Scientist: The target is an N-acetyltransferase domain-containing protein from Gammaproteobacteria: MPWPYPTDGALTYLRDNALPAMARGEEWHWSIRLKSAPGQLIGNISLMNEQDNNRGFWLAPKWQGQGLMSEASAAVTEYWFKPLGRSVLRVPKAALNVGSRKLSQRTGMRLIGTDEGDFVSGRLPREIWEITREEWLQQR

The starting binder is a nanobody, numbered sequentially rather than by an antibody scheme: QVQLVETGGGLVQPGGSLRLSCTASGFTSRTYAMTWYRQAPGKQRELVAVIDYRGIPPNYTDSVRGRFTISRDNTKNMVYLQMNSLKPEDTAVYYCNVANSKSWGQGTQVTVSS

Co-folded model of the target and the binder:
Amino acid sequence: MPWPYPTDGALTYLRDNALPAMARGEEWHWSIRLKSAPGQLIGNISLMNEQDNNRGFWLAPKWQGQGLMSEASAAVTEYWFKPLGRSVLRVPKAALNVGSRKLSQRTGMRLIGTDEGDFVSGRLPREIWEITREEWLQQR
Amino acid sequence: QVQLVETGGGLVQPGGSLRLSCTASGFTSRTYAMTWYRQAPGKQRELVAVIDYRGIPPNYTDSVRGRFTISRDNTKNMVYLQMNSLKPEDTAVYYCNVANSKSWGQGTQVTVSS
Repeated sequence: MPWPYPTDGALTYLRDNALPAMARGEEWHWSIRLKSAPGQLIGNISLMNEQDNNRGFWLAPKWQGQGLMSEASAAVTEYWFKPLGRSVLRVPKAALNVGSRKLSQRTGMRLIGTDEGDFVSGRLPREIWEITREEWLQQR
Repeated sequence: QVQLVETGGGLVQPGGSLRLSCTASGFTSRTYAMTWYRQAPGKQRELVAVIDYRGIPPNYTDSVRGRFTISRDNTKNMVYLQMNSLKPEDTAVYYCNVANSKSWGQGTQVTVSS
């Protein structure tokens, strides 16, 4: 269930599944749709109580590069810090994914570490990015 | 290089069922989404379903929700699409993909006709 989020955004979100981890308050998952065509699936977005991996999203290639990922990221990060009351958000990034890194930088996240992770293109350096609740709220 | 092979298509009457399979190879990742798309004649390829690397949550376009089920078996690097209550409008070539792969398989034809 989405909470109040900017009504002037292009996206709407739907919780169209019921999973045990969601019922236990451990994970939250939404499908992403356009308000102009809410029946059409374009991506998904998730929050998880996992170490170093609290937010994940996927957007179909057709819809990338249009500011939609920034909108979705802001909506779900607001949910993480306010309704869920969490103190820190961490996400992993592939080092070669320039667009995802730019999004993290633009939203005020800080690189806090690196390791290796598996990606579509093979094993690559994985960056761990972080923002605290205080940092997020100062930007709002 | 990711390679994708779709199987399981066929001719079926309205109301019937099919199970599509997709074998993905050329990668070792456990952390990316897998998807099914379909393309009807003269139309653009459309996203049908997505499932993340843990197999949760599956999400569906509205026209198939409640009728199609995406699942994956990470031990075999396979993704499946169980299609129930098929309708003529489901007629299309079905393609699987890993998220953001530019490589596509040949697809598998599903034809639903009375």

Where does it sit?

Colleague: Its CDR2 lies across the target's strand residues Glu27, His29 and Ser31 and the loop from Asp16 to Leu19. CDR1 reaches the target's Asp118 to Val120, and several binder side chains surround the target's Trp58. Every structure and outcome here is computed, not measured.

Scientist: What comes of editing serine 29 to phenylalanine, arginine 30 to serine and proline 58 to alanine?

Colleague: The calculation strongly disfavors it, finding no reliable pose. CDR1's Arg30 can no longer pair with the target's Asp118, but no edit can be singled out.

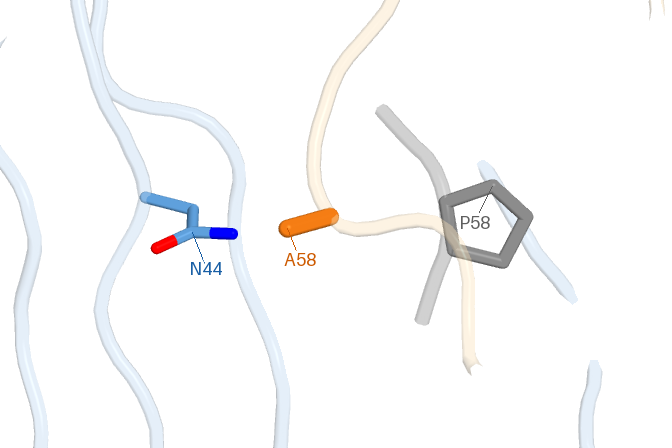
Proline 58 to alanine, overlaid on the baseline pose near the target's Asn44, with the old side chain gray, the new orange and target residues blue. Dashes in these pictures mark polar contacts in a single prediction; a bond that most other predictions lack is treated as absent in the text.

Scientist: And proline 57 to glutamine, in CDR2?

Colleague: Predicted affinity is essentially unchanged. Glutamine keeps the target's His29 and trades Asn17 for Leu19. The binder gains a salt bridge to Asp16 but loses its bonds to Asp118, perhaps an even exchange.

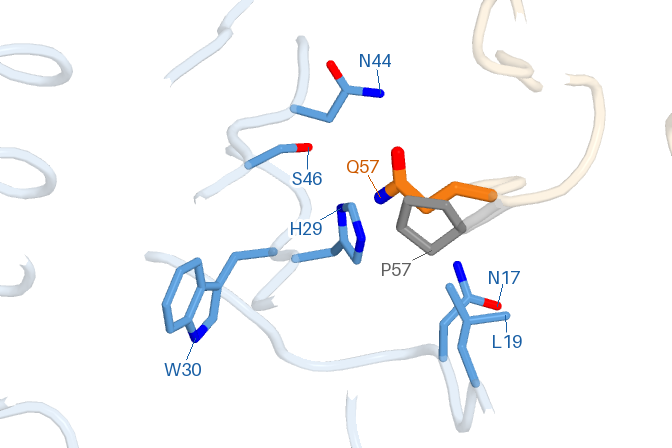
Proline 57 to glutamine, with the target's Asn17, Leu19 and His29.

Scientist: Tyrosine 53 to serine, arginine 54 to isoleucine, proline 57 to glycine and asparagine 100 to tyrosine?

Colleague: Predicted affinity is far lower, and the placement is uncertain. Isoleucine cannot replace Arg54's salt bridges to the target's Glu27 and Glu50, and glycine may loosen CDR2.

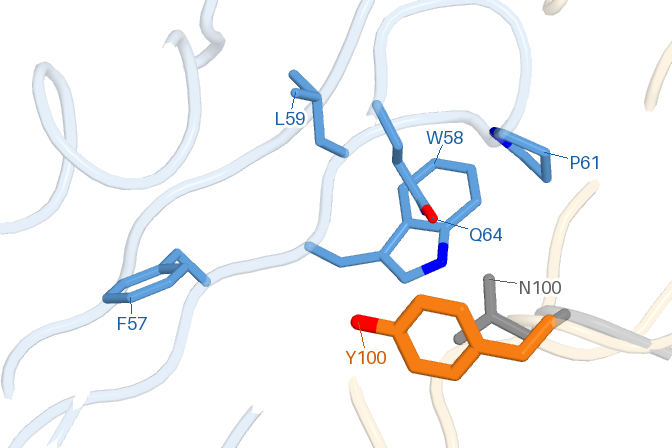
Asparagine 100 to tyrosine, with the target's Trp58, Pro61 and Gln64.

Scientist: How about phenylalanine 27 to isoleucine, alanine 33 to arginine, valine 50 to threonine and arginine 54 to tyrosine?

Colleague: That is computed to be very unfavorable, without a dependable pose. Besides removing the charge at 54, it puts polar groups where the binder's Ala33 and Val50 touch the target's Trp58. Either could matter.

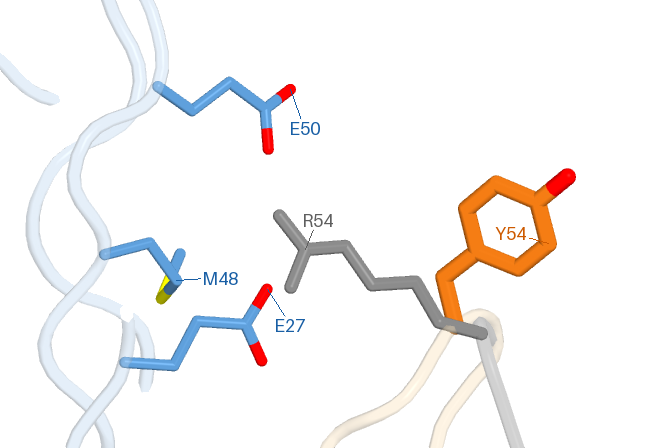
Arginine 54 to tyrosine, overlaid on the baseline pose beside the target's Glu27 and Glu50.

Scientist: Serine 29 to aspartate, arginine 54 to histidine, isoleucine 56 to arginine and asparagine 100 to arginine?

Colleague: The calculation is about neutral, so the baseline stays. His54 loses both salt bridges, and CDR1 sheds contacts. However, the new Arg56 pairs with the target's Glu50 and lies against His29 and Met48, so a relocated positive charge may compensate.

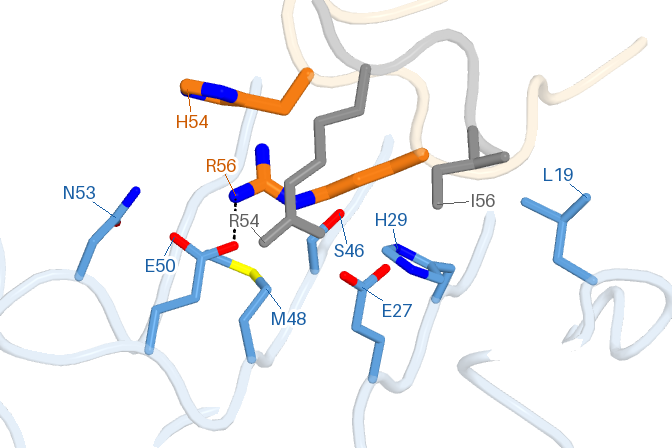
Isoleucine 56 to arginine and arginine 54 to histidine, with the target's Glu27, His29, Met48 and Glu50.

Scientist: What does proline 57 to tyrosine do?

Colleague: It is favored by the calculation and becomes the baseline. Where proline touches the target's Asn17 and His29, the ring meets Leu19 and His29 and its hydroxyl bonds to Glu27, plausibly explaining the gain. The binder's Tyr32 also bonds to the target's Val120 backbone, though the bonds to Asp118 go.

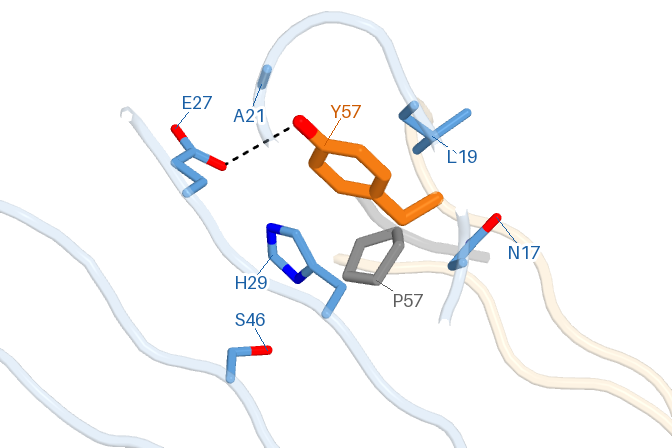
Proline 57 to tyrosine, with the target's Leu19, Glu27 and His29.

Scientist: From there, threonine 28 to lysine, arginine 54 to glutamate and tyrosine 57 to leucine?

Colleague: Predicted affinity is much lower, with no trustworthy pose. Both CDR2 edits remove a partner of the target's Glu27, and the new glutamate would probably repel it.

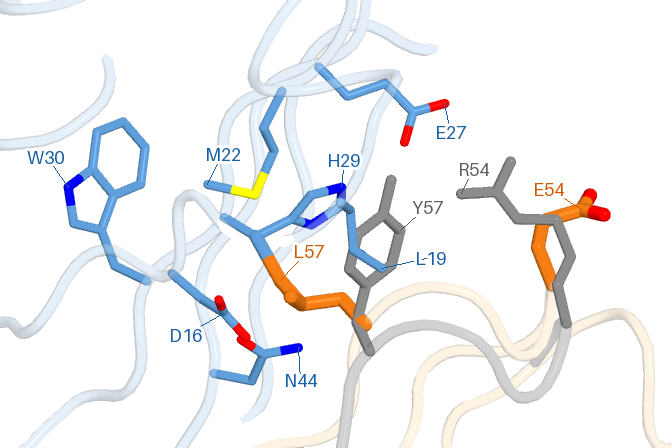
Tyrosine 57 to leucine and arginine 54 to glutamate, with the target's Leu19, Glu27 and His29.

Scientist: Threonine 31 to serine, arginine 54 to phenylalanine and tyrosine 57 to tryptophan?

Colleague: This variant is heavily disfavored by the calculation, which cannot settle on a pose. The binder's Thr31 only grazes the target, so losing the charge and hydroxyl that face its Glu27 seems the likelier cause.

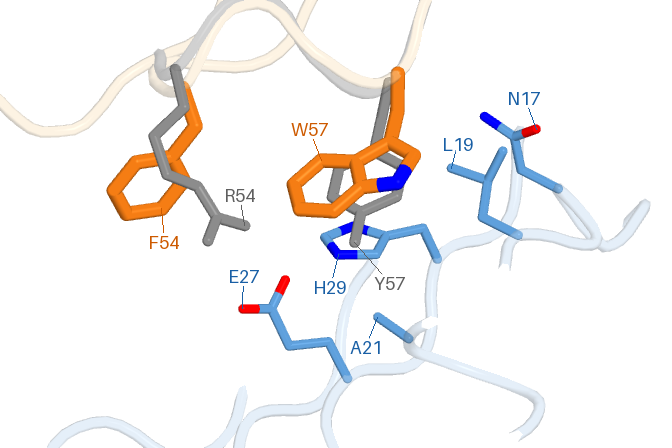
Tyrosine 57 to tryptophan and arginine 54 to phenylalanine, overlaid on the baseline pose by the target's Glu27 and His29.

Scientist: Take glycine 26 to asparagine, serine 29 to glycine, tyrosine 32 to phenylalanine and tyrosine 57 to histidine.

Colleague: Together they are computed to be unfavorable. His57 bonds to the target's Glu27 and His29 but leaves Leu19. In CDR1, positions 29 and 32 lose their hold on the target's Asp118 to Val120, which may contribute.

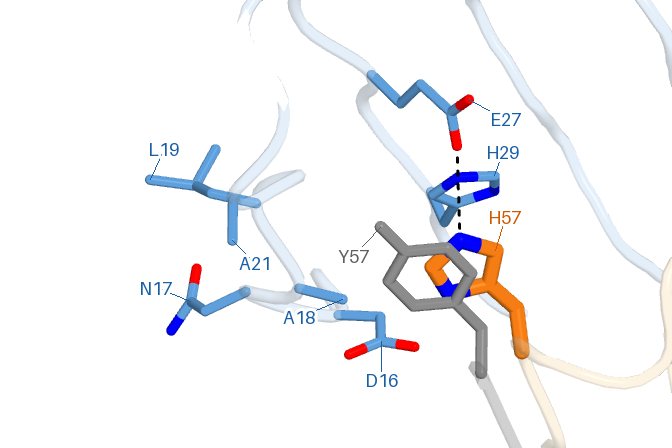
Tyrosine 57 to histidine, with the target's Leu19, Glu27 and His29.

Scientist: Alanine 99 to lysine, in CDR3?

Colleague: Predicted affinity holds about level, and the edit is not kept. Both side chains rest against the target's Trp58, so there seems to be room for length, but no new partner appears and some contacts elsewhere lapse.

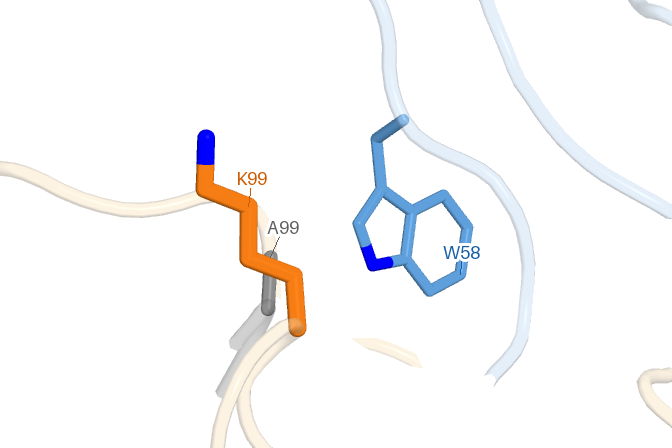
Alanine 99 to lysine, with the target's Trp58.

Scientist: Threonine 35 to phenylalanine, arginine 54 to tyrosine, tyrosine 57 to leucine and asparagine 59 to leucine?

Colleague: The calculation disfavors that by a wide margin and offers no firm pose. The edits remove side chains that bond to the target's Glu27 and Arg33, and phenylalanine may crowd its Trp58.

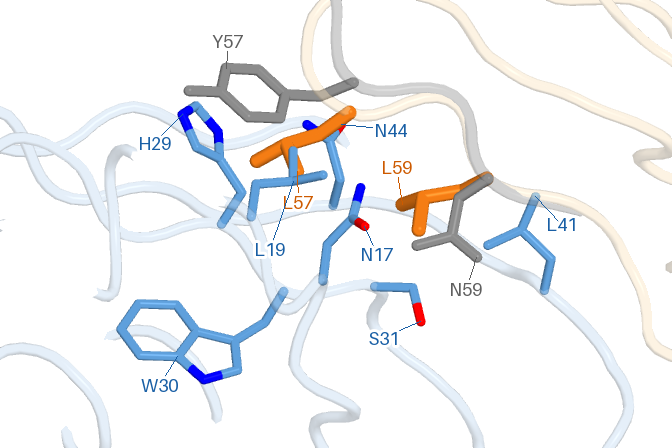
Asparagine 59 and tyrosine 57 each to leucine, overlaid on the baseline pose near the target's His29, Ser31 and Leu41.

Scientist: What about tyrosine 32 to phenylalanine, tyrosine 57 to isoleucine and proline 58 to arginine?

Colleague: Predicted affinity is higher, and all three edits carry forward. Phe32 loses a hydrogen bond but covers the target's Asp118, Phe119 and Val120. Ile57 gives up Glu27 and touches Asn17, Leu19 and His29, while Arg58 keeps the backbone bond to Asn17. The binder's Asn59 and Arg65 engage the target's Asp16. Broader packing may help, but the credit cannot be divided.

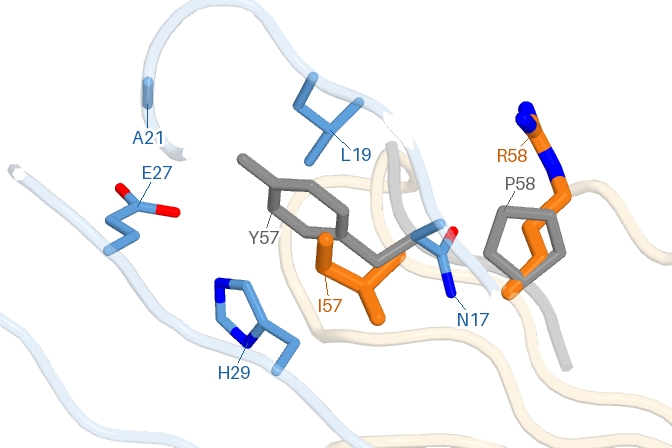
Tyrosine 57 to isoleucine and proline 58 to arginine, with the target's Asn17, Leu19 and His29.

Scientist: Next, tyrosine 53 to phenylalanine?

Colleague: It is computed to be roughly neutral, leaving the baseline in place. This CDR2 tyrosine only brushes the target's Glu50 and phenylalanine has no lasting contact, so the hydroxyl appears to add little.

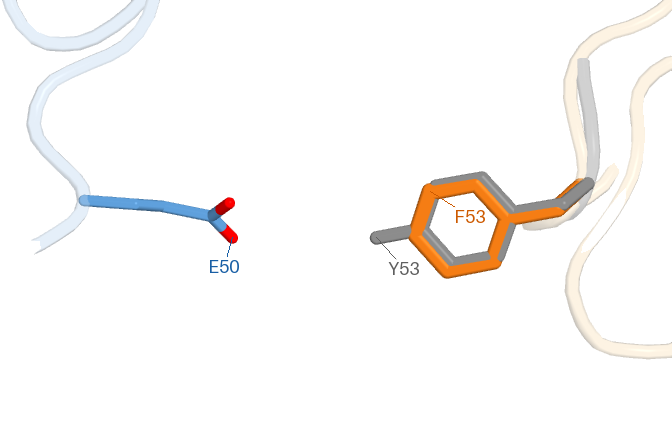
Tyrosine 53 to phenylalanine, with the target's Glu50.

Scientist: And arginine 54 to asparagine alone?

Colleague: Predicted affinity is sharply lower, and no convincing pose remains. Asparagine is shorter and uncharged, so it cannot form the salt bridge to the target's Glu27. This isolates Arg54 and suggests its loss hurts the earlier combinations too, except perhaps where Arg56 supplies a nearby charge.

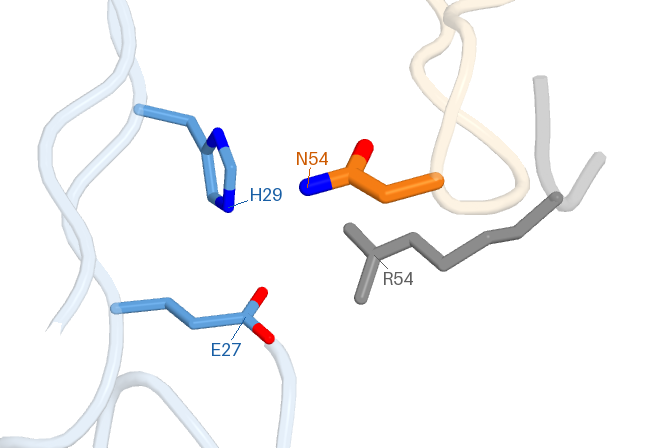
Arginine 54 to asparagine, overlaid on the baseline pose by the target's Glu27 and His29.

Scientist: Phenylalanine 32 to tryptophan, asparagine 100 to leucine and serine 101 to aspartate?

Colleague: The calculation disfavors this variant. Despite its size, Trp32 keeps only the target's Phe119 and Val120, dropping Asp118. In CDR3, Leu100 touches the target's Trp58 but cannot hydrogen bond to it as asparagine does. Either loss might count.

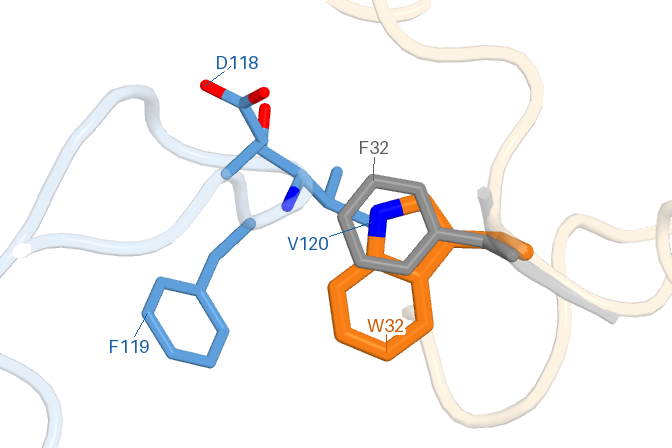
Phenylalanine 32 to tryptophan, with the target's Asp118, Phe119 and Val120.

Scientist: Serine 29 to alanine, isoleucine 57 to threonine, arginine 58 to tryptophan and asparagine 100 to histidine?

Colleague: Those are computed to be unfavorable. Thr57 retains only the target's His29, the new tryptophan loses the backbone bond to Asn17, and His100 replaces the hydrogen bond to the target's Trp58 with simple packing. The cost may be shared.

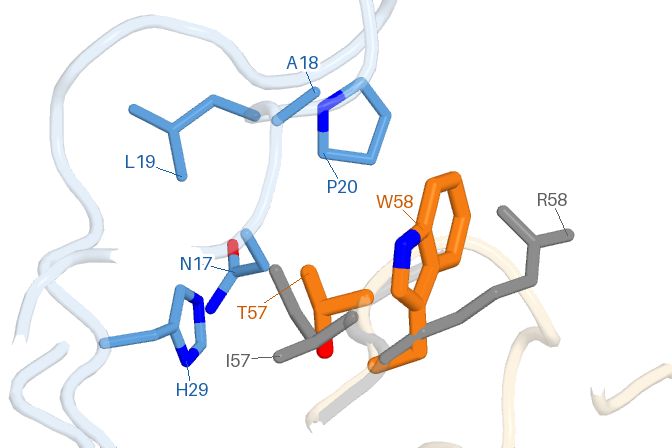
Isoleucine 57 to threonine and arginine 58 to tryptophan, with the target's Asn17, Leu19 and His29.

Scientist: Glycine 26 to tyrosine, isoleucine 57 to proline, arginine 58 to glutamate and asparagine 59 to aspartate?

Colleague: Predicted affinity is far lower, and the pose is unresolved. The binder's Asn59 bonds to the target's Asp16 and Asn44, so two new negative charges near that aspartate could be repelled.

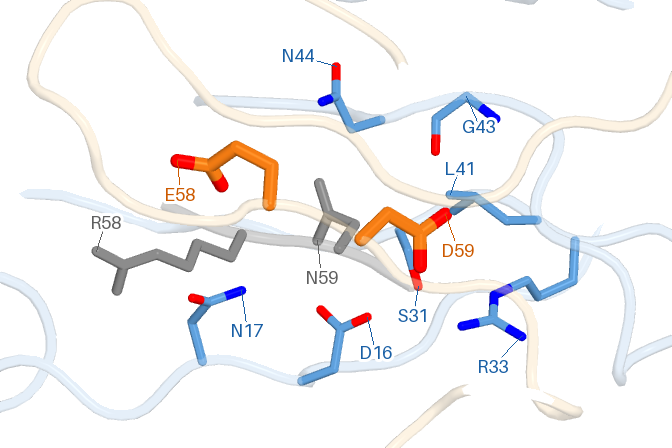
Asparagine 59 to aspartate and arginine 58 to glutamate, overlaid on the baseline pose near the target's Asp16, Asn17 and Asn44.

Scientist: How does the baseline take serine 29 to phenylalanine, isoleucine 57 to threonine, asparagine 59 to histidine and alanine 99 to lysine?

Colleague: The calculation favors them, and all four are kept. His59 preserves the bond to the target's Asp16, trades the bond to Asn44 for packing, and adds Trp30 to its contacts with Ser31 and Leu41. Phe29 has no stable partner, Thr57 touches only the target's His29, and Lys99 rests on its Trp58. Histidine is a plausible source of the gain, but no variant isolates it.

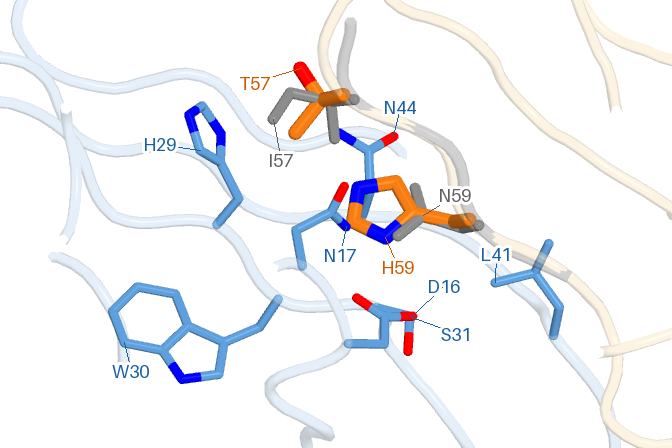
Asparagine 59 to histidine and isoleucine 57 to threonine, with the target's Asp16, His29, Trp30, Ser31 and Leu41.

Scientist: Which design is best overall?

Colleague: That last variant, with a confidently modelled interface and far higher predicted affinity than the start. It carries Phe29, Phe32, Thr57, Arg58, His59 and Lys99: QVQLVETGGGLVQPGGSLRLSCTASGFTFRTFAMTWYRQAPGKQRELVAVIDYRGITRHYTDSVRGRFTISRDNTKNMVYLQMNSLKPEDTAVYYCNVKNSKSWGQGTQVTVSS

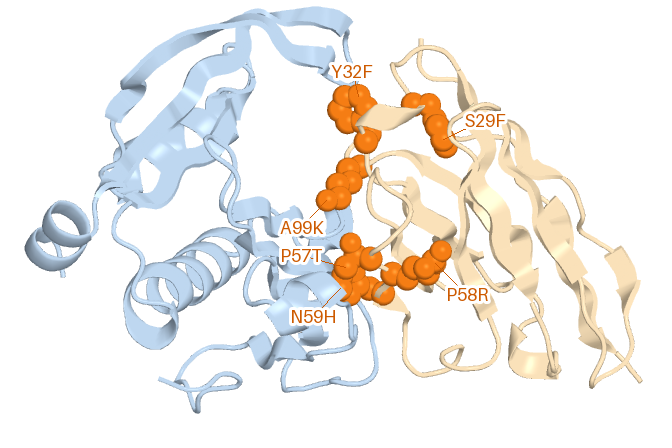
The final complex, target pale blue and binder pale orange, with side chains that differ from the start as orange spheres.

Scientist: So what does this target want from a binder?

Colleague: The predictions most clearly favor a long positive side chain at binder position 54, facing the target's Glu27. The favored variants also suggest histidine at 59, packing while bonding to the target's Asp16, and a backbone bond from 58 to its Asn17. Position 57 accepts varied side chains that touch the target's His29.

The best design sets Phe32 against the target's Asp118 to Val120, and Thr35, Leu47, Lys99 and a hydrogen-bonding Asn100 around its Trp58. Unedited framework residues complete the interface, with Asp62 pairing with the target's Arg33 and Arg65 with its Asp16.

The predictions argue against removing Arg54 without a nearby replacement charge. Less certainly, since these edits come in groups, they disfavor acids at 58 and 59, tryptophan at 32 or 58, and giving up the hydrogen bond at 100.